# Stepwise mutation of a minibinder against a bacterial L-asparaginase domain protein

The starting design was an 82-residue minibinder that laid two helices across a loop-rich surface of its target, a bacterial L-asparaginase N-terminal domain-containing protein. All structures and binding outcomes here were computed, and none was measured.

Target sequence: MQIALLETGGTINGIIGPDDASPDESRVLHWLNEMSGRLSLQVSAQLLVMKDSRAMTDDDRQALAVAIAQTPADHILIPHGTYTMPQTGVYLRAQLDPIVQQKCIVLVGSMIPLNDPDSDAPQSLEFAIETLRSGMPGVWIAMNKTVWHPGDVIKDLRTGDYVSRVRVQEKNKR

Starting design: MRRHMSPGEREIFEELKKIKSIIYRMIERLEMAGVRVKRKIEKGPSEEDKKRLEKIEELKLELHELNEVVEELMEIIEEAAQ

Folding the sequences together gives this model.
């Protein structure tokens, strides 16, 4: 499977605060290259930003949208910080042309950096790769062993888990 | 653009930004600790570990609330500079 890796940073890449230096290397790319033979992957990579997701701007999200549209790959993996990943997913679904959304686009993150022996990132990445193999068209979040529509999920600030968003349709006129 | 502040107001605003960054790092450390404790509970449940997890989750929520206060203070300074 040929995939485009479009990096945006987050804890998975070792970005644990808004003041962290932006590294010019991808831990996720290194991991994917080690796994590429076993997972039958061919990876092209682009480092767009390396930020804590709480520091991402709409300009950053627009640059991501442009990169998604320009890559020839039909399977796109986007490592991203966990706090604003749903916001990025919603932004992409609103901004990308419907033709571009025929690609399988998966956002993924972790709570512990990939280079930590206790990291949740390897399991999160394997699940995201399984989601990419499905070829499901659109923008998806692969977190907590669940494939989420970005509009249907929120990070629970108490637990850190991704959970279903509660909707109040009558009050959603407000 | 919100760039117009007095030198004194800008100094306070920059200190609040530093406090916000510290709060974010503390939250990230608690996120990591929470994942480790959850895994320990999954391998062998104990009441001590469940209490530790609950405390971690309470502290994370308190830090998020503190961050909202810091953000409100930053907004107040920006508005007062106009």
């Amino acid at each position: 499977m040929q995939i485009a890796l479009l990096e945006t940073g987050g804890t998975i890449n070792g970005i644990i605060g808004p003041d962290d230096a932006s590294p010019d290397e991808s831990r996720v790319l290194h991991w994917l290259n080690e796994m590429s033979g076993r997972l039958s992957l061919q990876v092209s990579a682009q480092l767009l930003v390396m930020k804590d997701s709480r520091a991402m701007t709409d300009d950053d999200r627009q640059a991501l949208a442009v990169a998604i549209a320009q890559t020839p790959a039909d399977h796109i993996l986007i490592p991203h910080g966990t706090y604003t990943m749903p916001q990025t997913g919603v932004y992409l679904r609103a901004q990308l042309d419907p033709i571009v959304q025929q690609k399988c686009i998966v956002l993924v993150g972790s709570m512990i950096p990939l280079n930590d022996p206790d990291s949740d990132a390897p399991q999160s990445l394997e699940f995201a790769i399984e989601t990419l193999r499905s070829g499901m068209p659109g923008v998806w979040i692969a977190m907590n062993k669940t494939v989420w529509h970005p509009g249907d999920v929120i990070k629970d600030l108490r637990t850190g888990d991704y959970v279903s968003r509660v909707r109040v349709q009558e009050k959603n006129k407000r | 653009m919100r760039r117009h502040m007095s030198p004194g107001e800008r100094e306070i605003f920059e200190e609040l930004k530093k406090i916000k960054s510290i709060i974010y790092r503390m939250i990230e450390r608690l996120e990591m600790a929470g994942v480790r404790v959850k895994r320990k509970i999954e391998k062998g449940p104990s009441e001590e570990d469940k209490k530790r997890l609950e405390k971690i989750e309470e502290l994370k929520l308190e830090l998020h609330e503190l961050n909202e206060v810091v953000e409100e203070l930053m907004e107040i300074i920006e508005e007062a500079a106009q």

On the binder's first helix, Met32 and Val35 met a hydrophobic patch formed by target Ile16, Met111, Ile112 and Pro113. Around it, binder Arg25, Arg36 and Lys38 paired with target aspartates, while binder Glu28 and Glu31 paired with target Arg54 and Lys155, respectively. The second helix covered target Tyr83 and the loop from Leu157 to Thr159. Each mutant was compared with its parent, the best design at that point.

## 1. Tyr24Gln and His64Tyr

Binder Tyr24 rested against target Pro18 and Arg54, and binder His64 against target Tyr83 and Leu157. The double mutant was predicted to bind worse and was set aside. Gln24 reached only target Pro18, whereas Tyr64 kept its neighbors and added a hydrogen bond to target Tyr83. Losing the ring beside target Arg54 may have been costly, but the mutations were not separated.

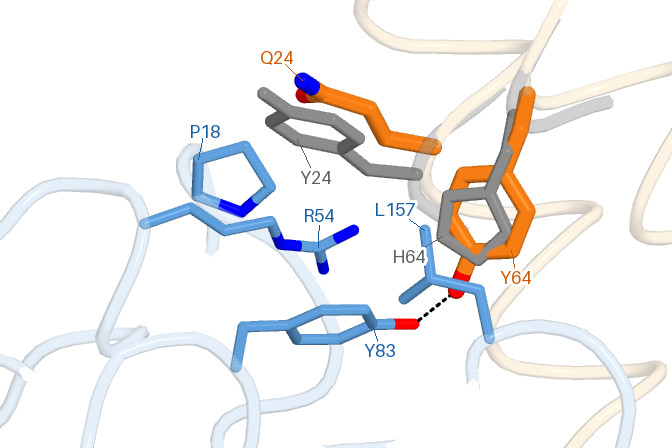
Tyr24Gln and His64Tyr, with old side chains in gray, new ones in orange, and target Pro18, Arg54, Tyr83 and Leu157 in blue. These views use one predicted model apiece and draw its polar contacts as dashes; some don't hold up in repeat predictions, and the text doesn't count them.

## 2. Lys17Arg and Glu57Tyr

Binder Lys17 had no lasting partner, while Glu57 lay along target Arg158 and Thr159 and formed a salt bridge with the arginine. Predicted binding was essentially unchanged, and the parent was retained. Arg17 remained unengaged, and Tyr57 covered the same loop residues. Binder Glu54 took over the salt bridge, possibly compensating for the lost charge.

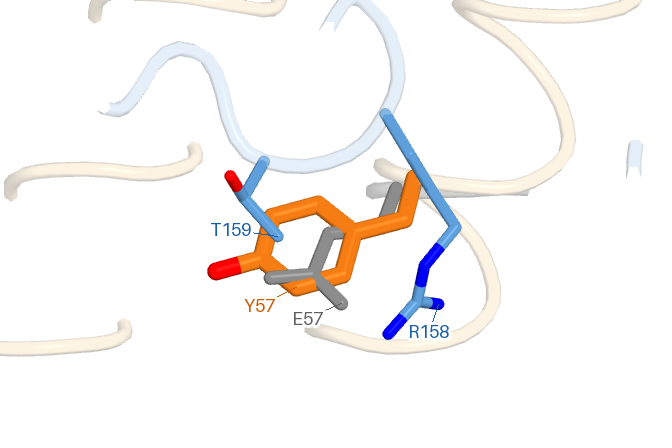
Glu57Tyr beside target Arg158 and Thr159.

## 3. Met32His and Arg39Leu

Binder Met32 sat among target Ile16, Ile112 and Pro113, and binder Arg39 hydrogen-bonded to the target backbone at Asp118 and Ser119. The calculation strongly disfavored this mutant, which was dropped. His32 touched only target Ile112, and Leu39 found no stable partner. Leucine's side chain cannot form hydrogen bonds, and a rigid, polar ring may fit the hydrophobic patch poorly, so either mutation could have contributed.

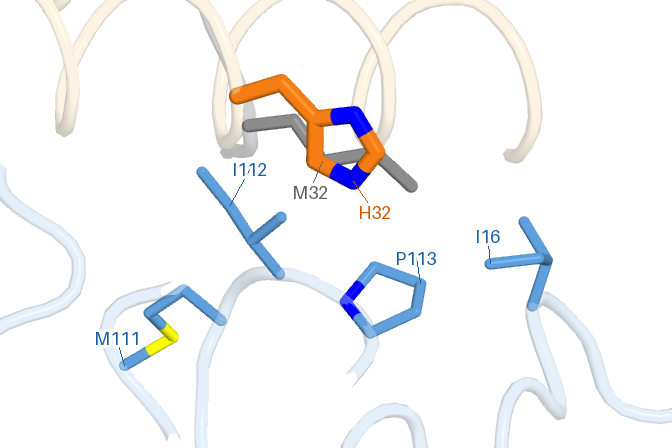
Met32His near target Ile16, Met111, Ile112 and Pro113.

## 4. Glu28Gln and Glu57Ala

Binder Glu28 hydrogen-bonded to target Thr11, touched Ile16 and paired with Arg54, close to the like-charged Asp52. Binder Glu57 paired with target Arg158. Neutralizing both gave a poorer predicted binder, which was not kept. Gln28 retained the hydrogen bond and added another to the backbone of target Met111, while Ala57 no longer reached target Thr159. The lost salt bridge to target Arg54 or the thinner loop coverage may have outweighed the gains.

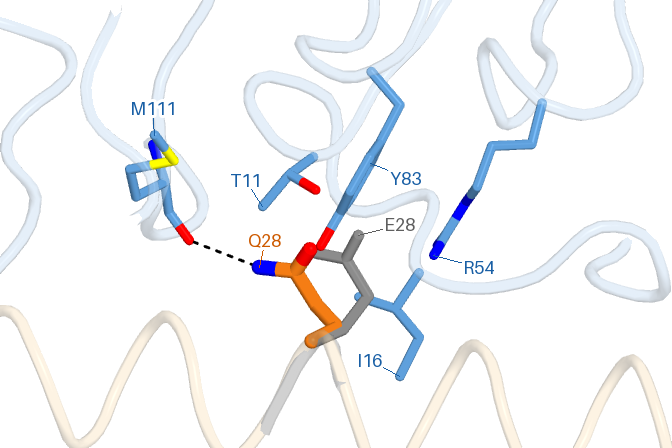
Glu28Gln among target Thr11, Ile16, Arg54 and Met111.

## 5. Glu58Asp

Glu58, on the binder's second helix, made no persistent contact with the target. Shortening it left predicted binding about the same, so the parent stood. Asp58 formed a salt bridge with target Arg158, which perhaps added little because that arginine already had an acidic partner.

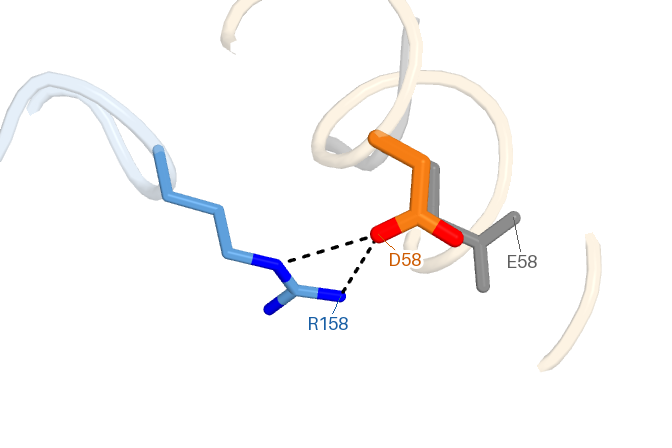
Glu58Asp beside target Arg158.

## 6. Arg36Tyr

Binder Arg36 lay against target Ile112 and formed salt bridges with Asp116 and Asp118. The mutation was predicted to destabilize the complex and was rejected. Tyr36 contacted target Ile112 and Asp118 and hydrogen-bonded to Asp116, but a neutral ring probably could not replace a positive charge beside this acidic loop.

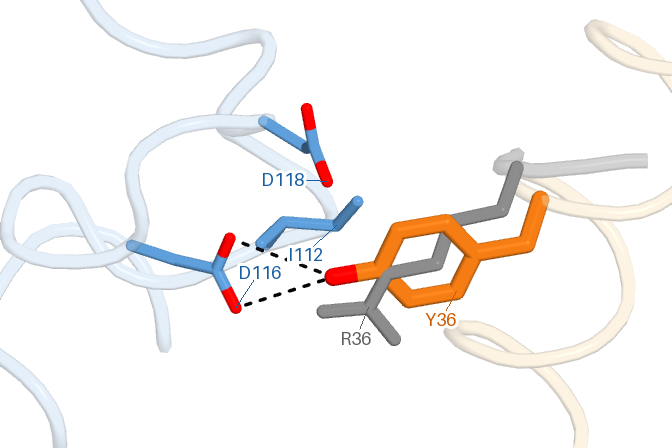
Arg36Tyr with target Ile112, Asp116 and Asp118.

## 7. Glu31Asp

Binder Glu31 hydrogen-bonded to target Tyr83 and paired with Lys155. The mutant was predicted to bind better and became the parent. Asp31 preserved both interactions and also touched target Met111, while binder Arg25 and Ile27 settled against target Ile16 and Tyr83, respectively. The shorter side chain may have let the first helix sit closer without sacrificing its polar partners.

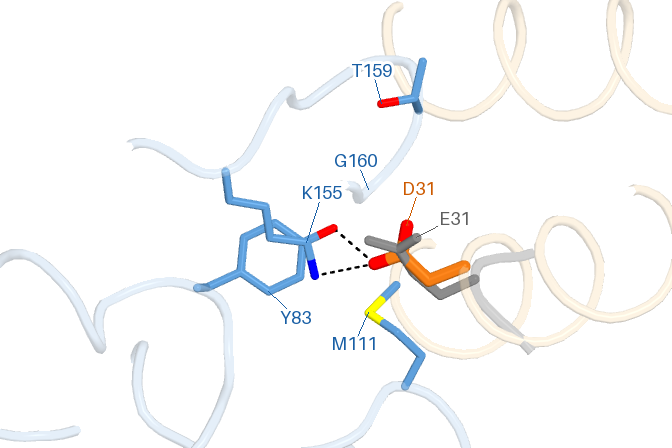
Glu31Asp near target Tyr83, Met111 and Lys155.

## 8. Glu57Tyr

In the new parent, Glu57 still contacted target Thr159 and paired with Arg158. The calculation was indifferent to the mutation, and the parent was retained. Tyr57 lay along the same residues and binder Glu54 again supplied the salt bridge, while binder Lys38 lost its hydrogen bond to the backbone of target Thr159. These exchanges apparently balanced.

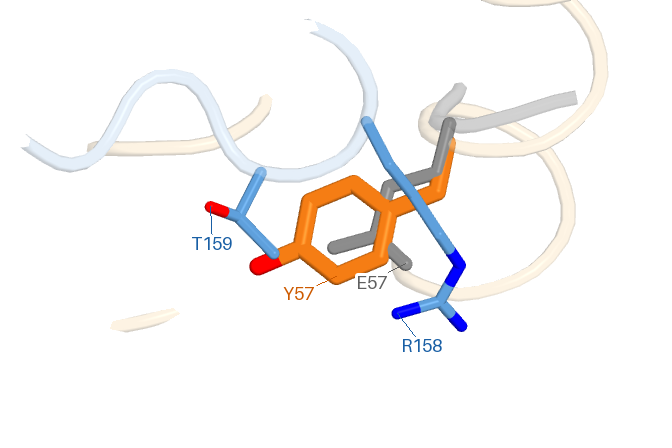
Glu57Tyr with target Arg158 and Thr159.

## 9. Glu57Tyr and Lys60Ile

Both binder positions faced target Arg158, with Glu57 engaging its side chain and Lys60 hydrogen-bonding to its backbone. This mutant was expected to be a much weaker binder and was discarded. Tyr57 extended to target Gly160, but Ile60 merely grazed target Tyr83 and Leu157. Since Glu57Tyr alone had been neutral, the loss pointed to Lys60Ile, at least alongside Tyr57. Its branched, nonpolar side chain probably left the loop backbone without a useful hydrogen-bond donor.

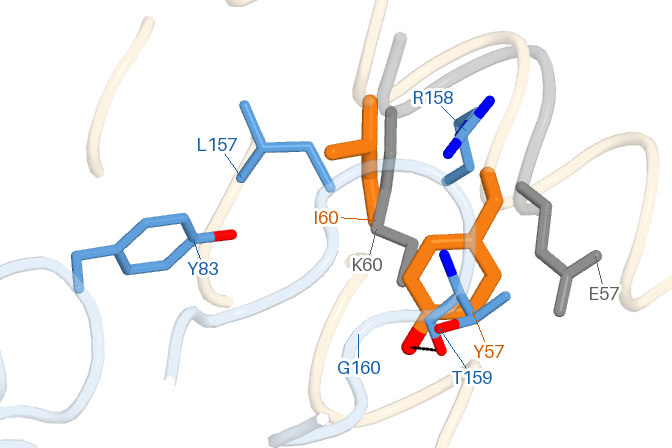
Glu57Tyr and Lys60Ile beside target Tyr83 and Leu157 through Gly160.

## 10. Ser21Trp and Lys60Gln

Binder Ser21 touched target Pro18 and hydrogen-bonded to Asp19, while binder Lys60 held the backbone of target Arg158. The pair was disfavored by the calculation and was not carried forward. Trp21 spread across target Gly17, Pro18, Asp52, Arg54 and Ala55, and binder Tyr24 lost touch with target Pro18. Gln60 hydrogen-bonded to target Tyr83 instead of the loop. Crowding by tryptophan and loss of the backbone bond were both plausible causes.

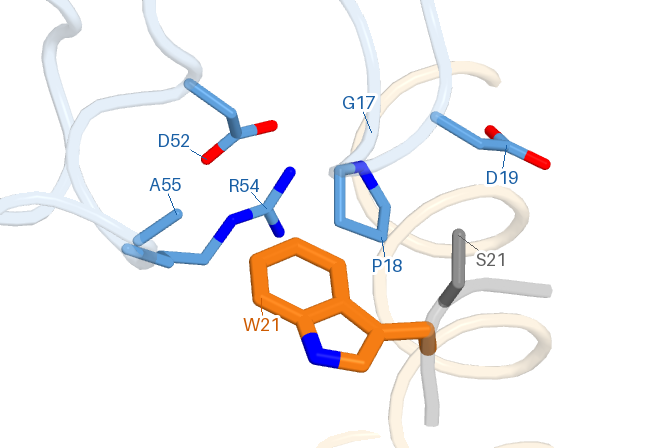
Ser21Trp near target Pro18, Asp19, Asp52 and Arg54.

## 11. Arg25Asn and Met32Ser

Binder Arg25 leaned on target Ile16 and paired with Asp20, and binder Met32 occupied the hydrophobic patch. The mutant was a poorer predicted binder, so the parent stayed. Asn25 and Ser32 hydrogen-bonded to the target backbone at Ile16 and Met111, respectively. These bonds apparently did not offset the combined loss of the salt bridge and nonpolar contact, though neither mutation could be singled out.

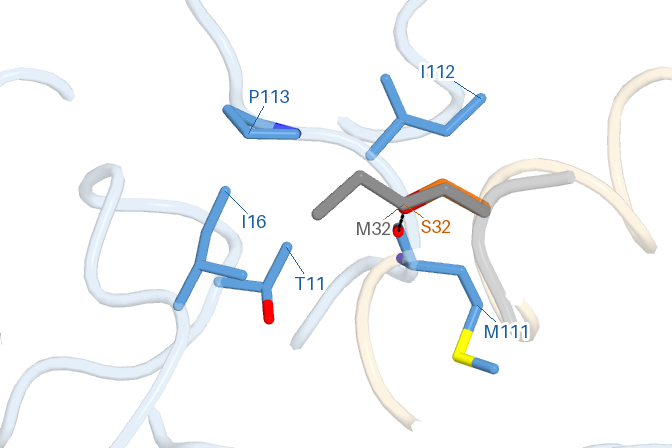
Met32Ser among target Ile16, Met111, Ile112 and Pro113.

## 12. Glu28Thr and Glu57Tyr

Binder Glu28 engaged target Thr11, Ile16 and Arg54, and binder Glu57 engaged target Arg158 and Thr159. Together, the mutations were predicted to stabilize the complex, and both passed into the new parent. Thr28 nestled against target Ile16 and hydrogen-bonded to its backbone and to Arg54. Tyr57 behaved as it had alone, when it was neutral, so the gain probably came from Glu28Thr or from the combination. A compact hydroxyl-bearing residue may suit this site better than the longer glutamate or glutamine.

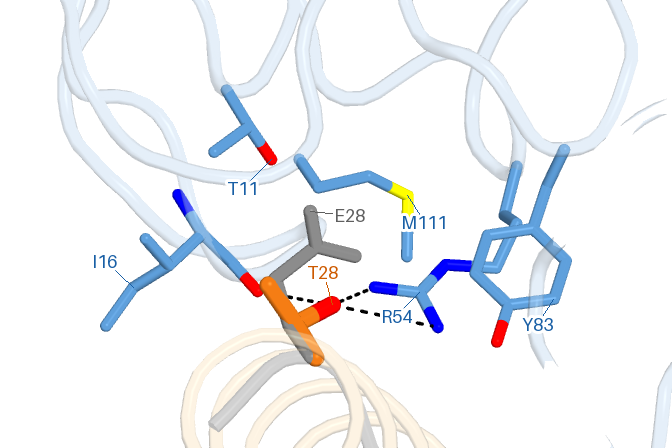
Glu28Thr among target Thr11, Ile16 and Arg54.

## 13. Tyr24Trp

Binder Tyr24 lay against target Pro18 and Arg54, with its backbone hydrogen-bonded to the arginine. The mutant was predicted to bind about as well as the parent and was not adopted. Trp24 kept these contacts and reached target Asp52 and Ala55, while binder Ser21 slipped from target Asp19. Tyrosine may already have supplied most of the useful aromatic surface.

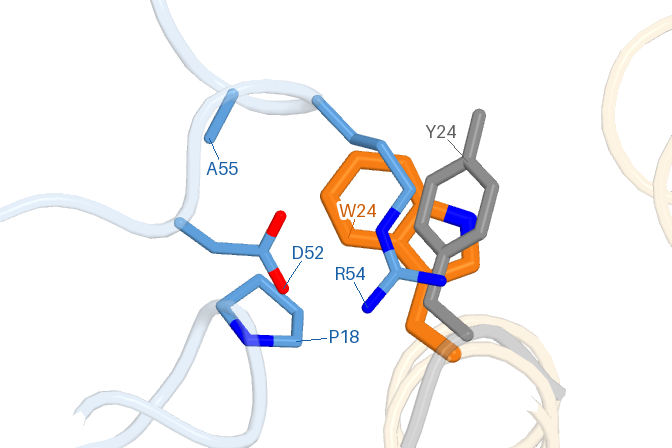
Tyr24Trp beside target Pro18, Asp52, Arg54 and Ala55.

## 14. Met32Ala

In this parent, Met32 contacted target Ile112 and Pro113. Truncating it made little difference to predicted binding, and methionine was retained. Ala32 only brushed target Met111 and Ile112, while binder Thr28 gained contact with target Thr11. The long side chain thus seemed dispensable here. The earlier losses with histidine and serine may have reflected their polarity, their accompanying mutations or their different parents.

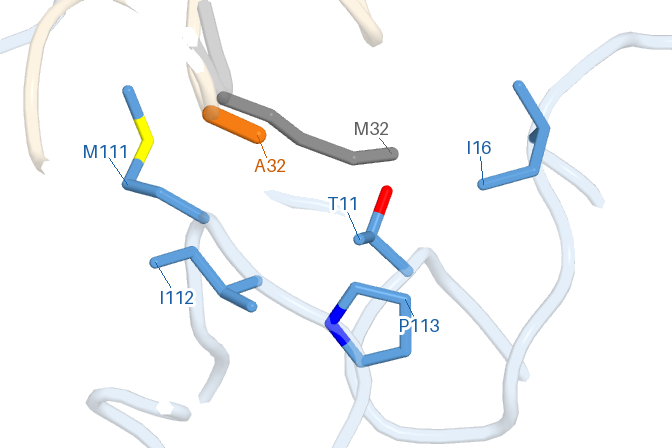
Met32Ala near target Met111, Ile112 and Pro113.

## 15. Ser21Leu

Binder Ser21 touched target Pro18 and Asp19. Leucine was neither favored nor disfavored by the calculation, and the parent was kept. Leu21 met the same residues, suggesting that its extra nonpolar bulk found little to bury at this end of the interface.

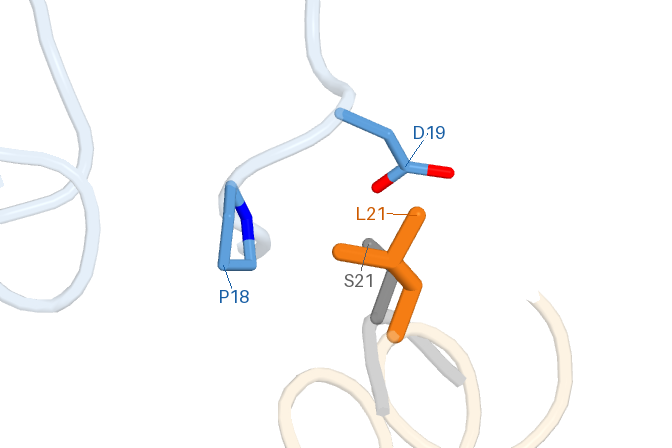
Ser21Leu beside target Pro18 and Asp19.

## 16. Tyr24Trp and Glu58Asp

Binder Tyr24 rested on target Pro18 and Arg54, whereas binder Glu58 had no regular partner. The double mutant was expected to be a comparable binder and did not replace the parent. Trp24 again reached target Asp52 and Ala55, and binder Asp58 paired with target Arg158. As with each mutation alone, the added contacts brought no clear predicted benefit.

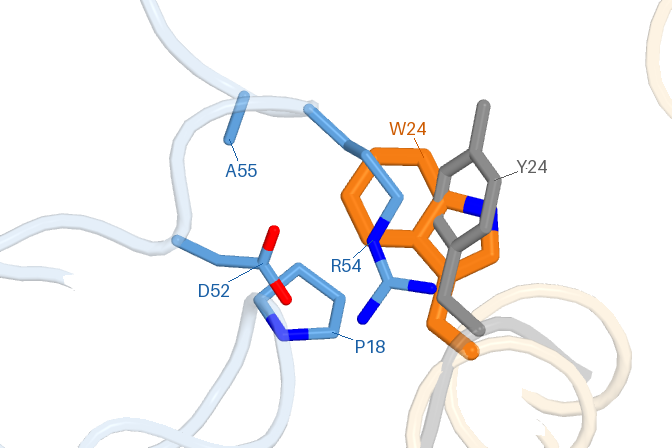
Tyr24Trp with target Pro18, Asp52, Arg54 and Ala55.

## The final design and what the predictions favored

The best design was mutant 12, carrying Glu28Thr, Glu31Asp and Glu57Tyr. It was predicted to bind better than the starting design, and its interface was modelled with confidence.

Final design: MRRHMSPGEREIFEELKKIKSIIYRMITRLDMAGVRVKRKIEKGPSEEDKKRLEKIYELKLELHELNEVVEELMEIIEEAAQ

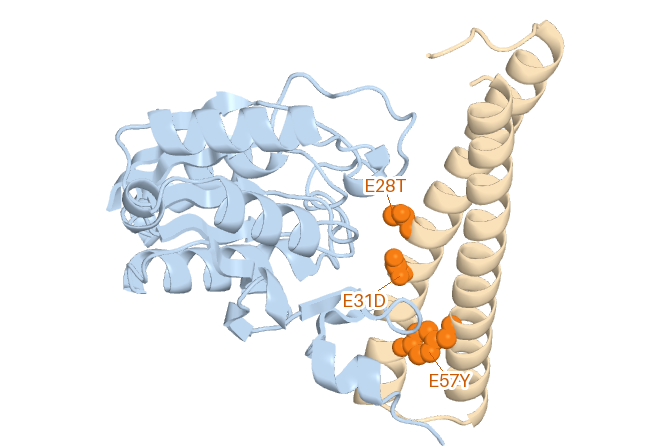
The final complex, with the target in pale blue, the binder in pale orange, and the Glu28Thr, Glu31Asp and Glu57Tyr side chains as orange spheres.

The predictions favored short polar residues in the middle of the binder's first helix: Asp31 facing target Tyr83 and Lys155, and probably Thr28 between target Ile16 and Arg54. Nearby, binder Ile27 and Val35 supplied nonpolar contact, although neither was varied. The calculation also preferred long, positively charged side chains at binder position 36, opposite target Asp116 and Asp118, and at position 60, opposite the backbone of target Arg158.

The binder tolerated tyrosine or tryptophan at position 24, methionine or alanine at 32, serine or leucine at 21, and glutamate or tyrosine at 57. Extra contact alone did not ensure better predicted binding. The clearest changes to avoid were uncharged replacements for binder Arg36 or Lys60. On the weaker evidence of double mutants, the predictions also favored keeping binder Arg25, Arg39 and an aromatic ring at position 24.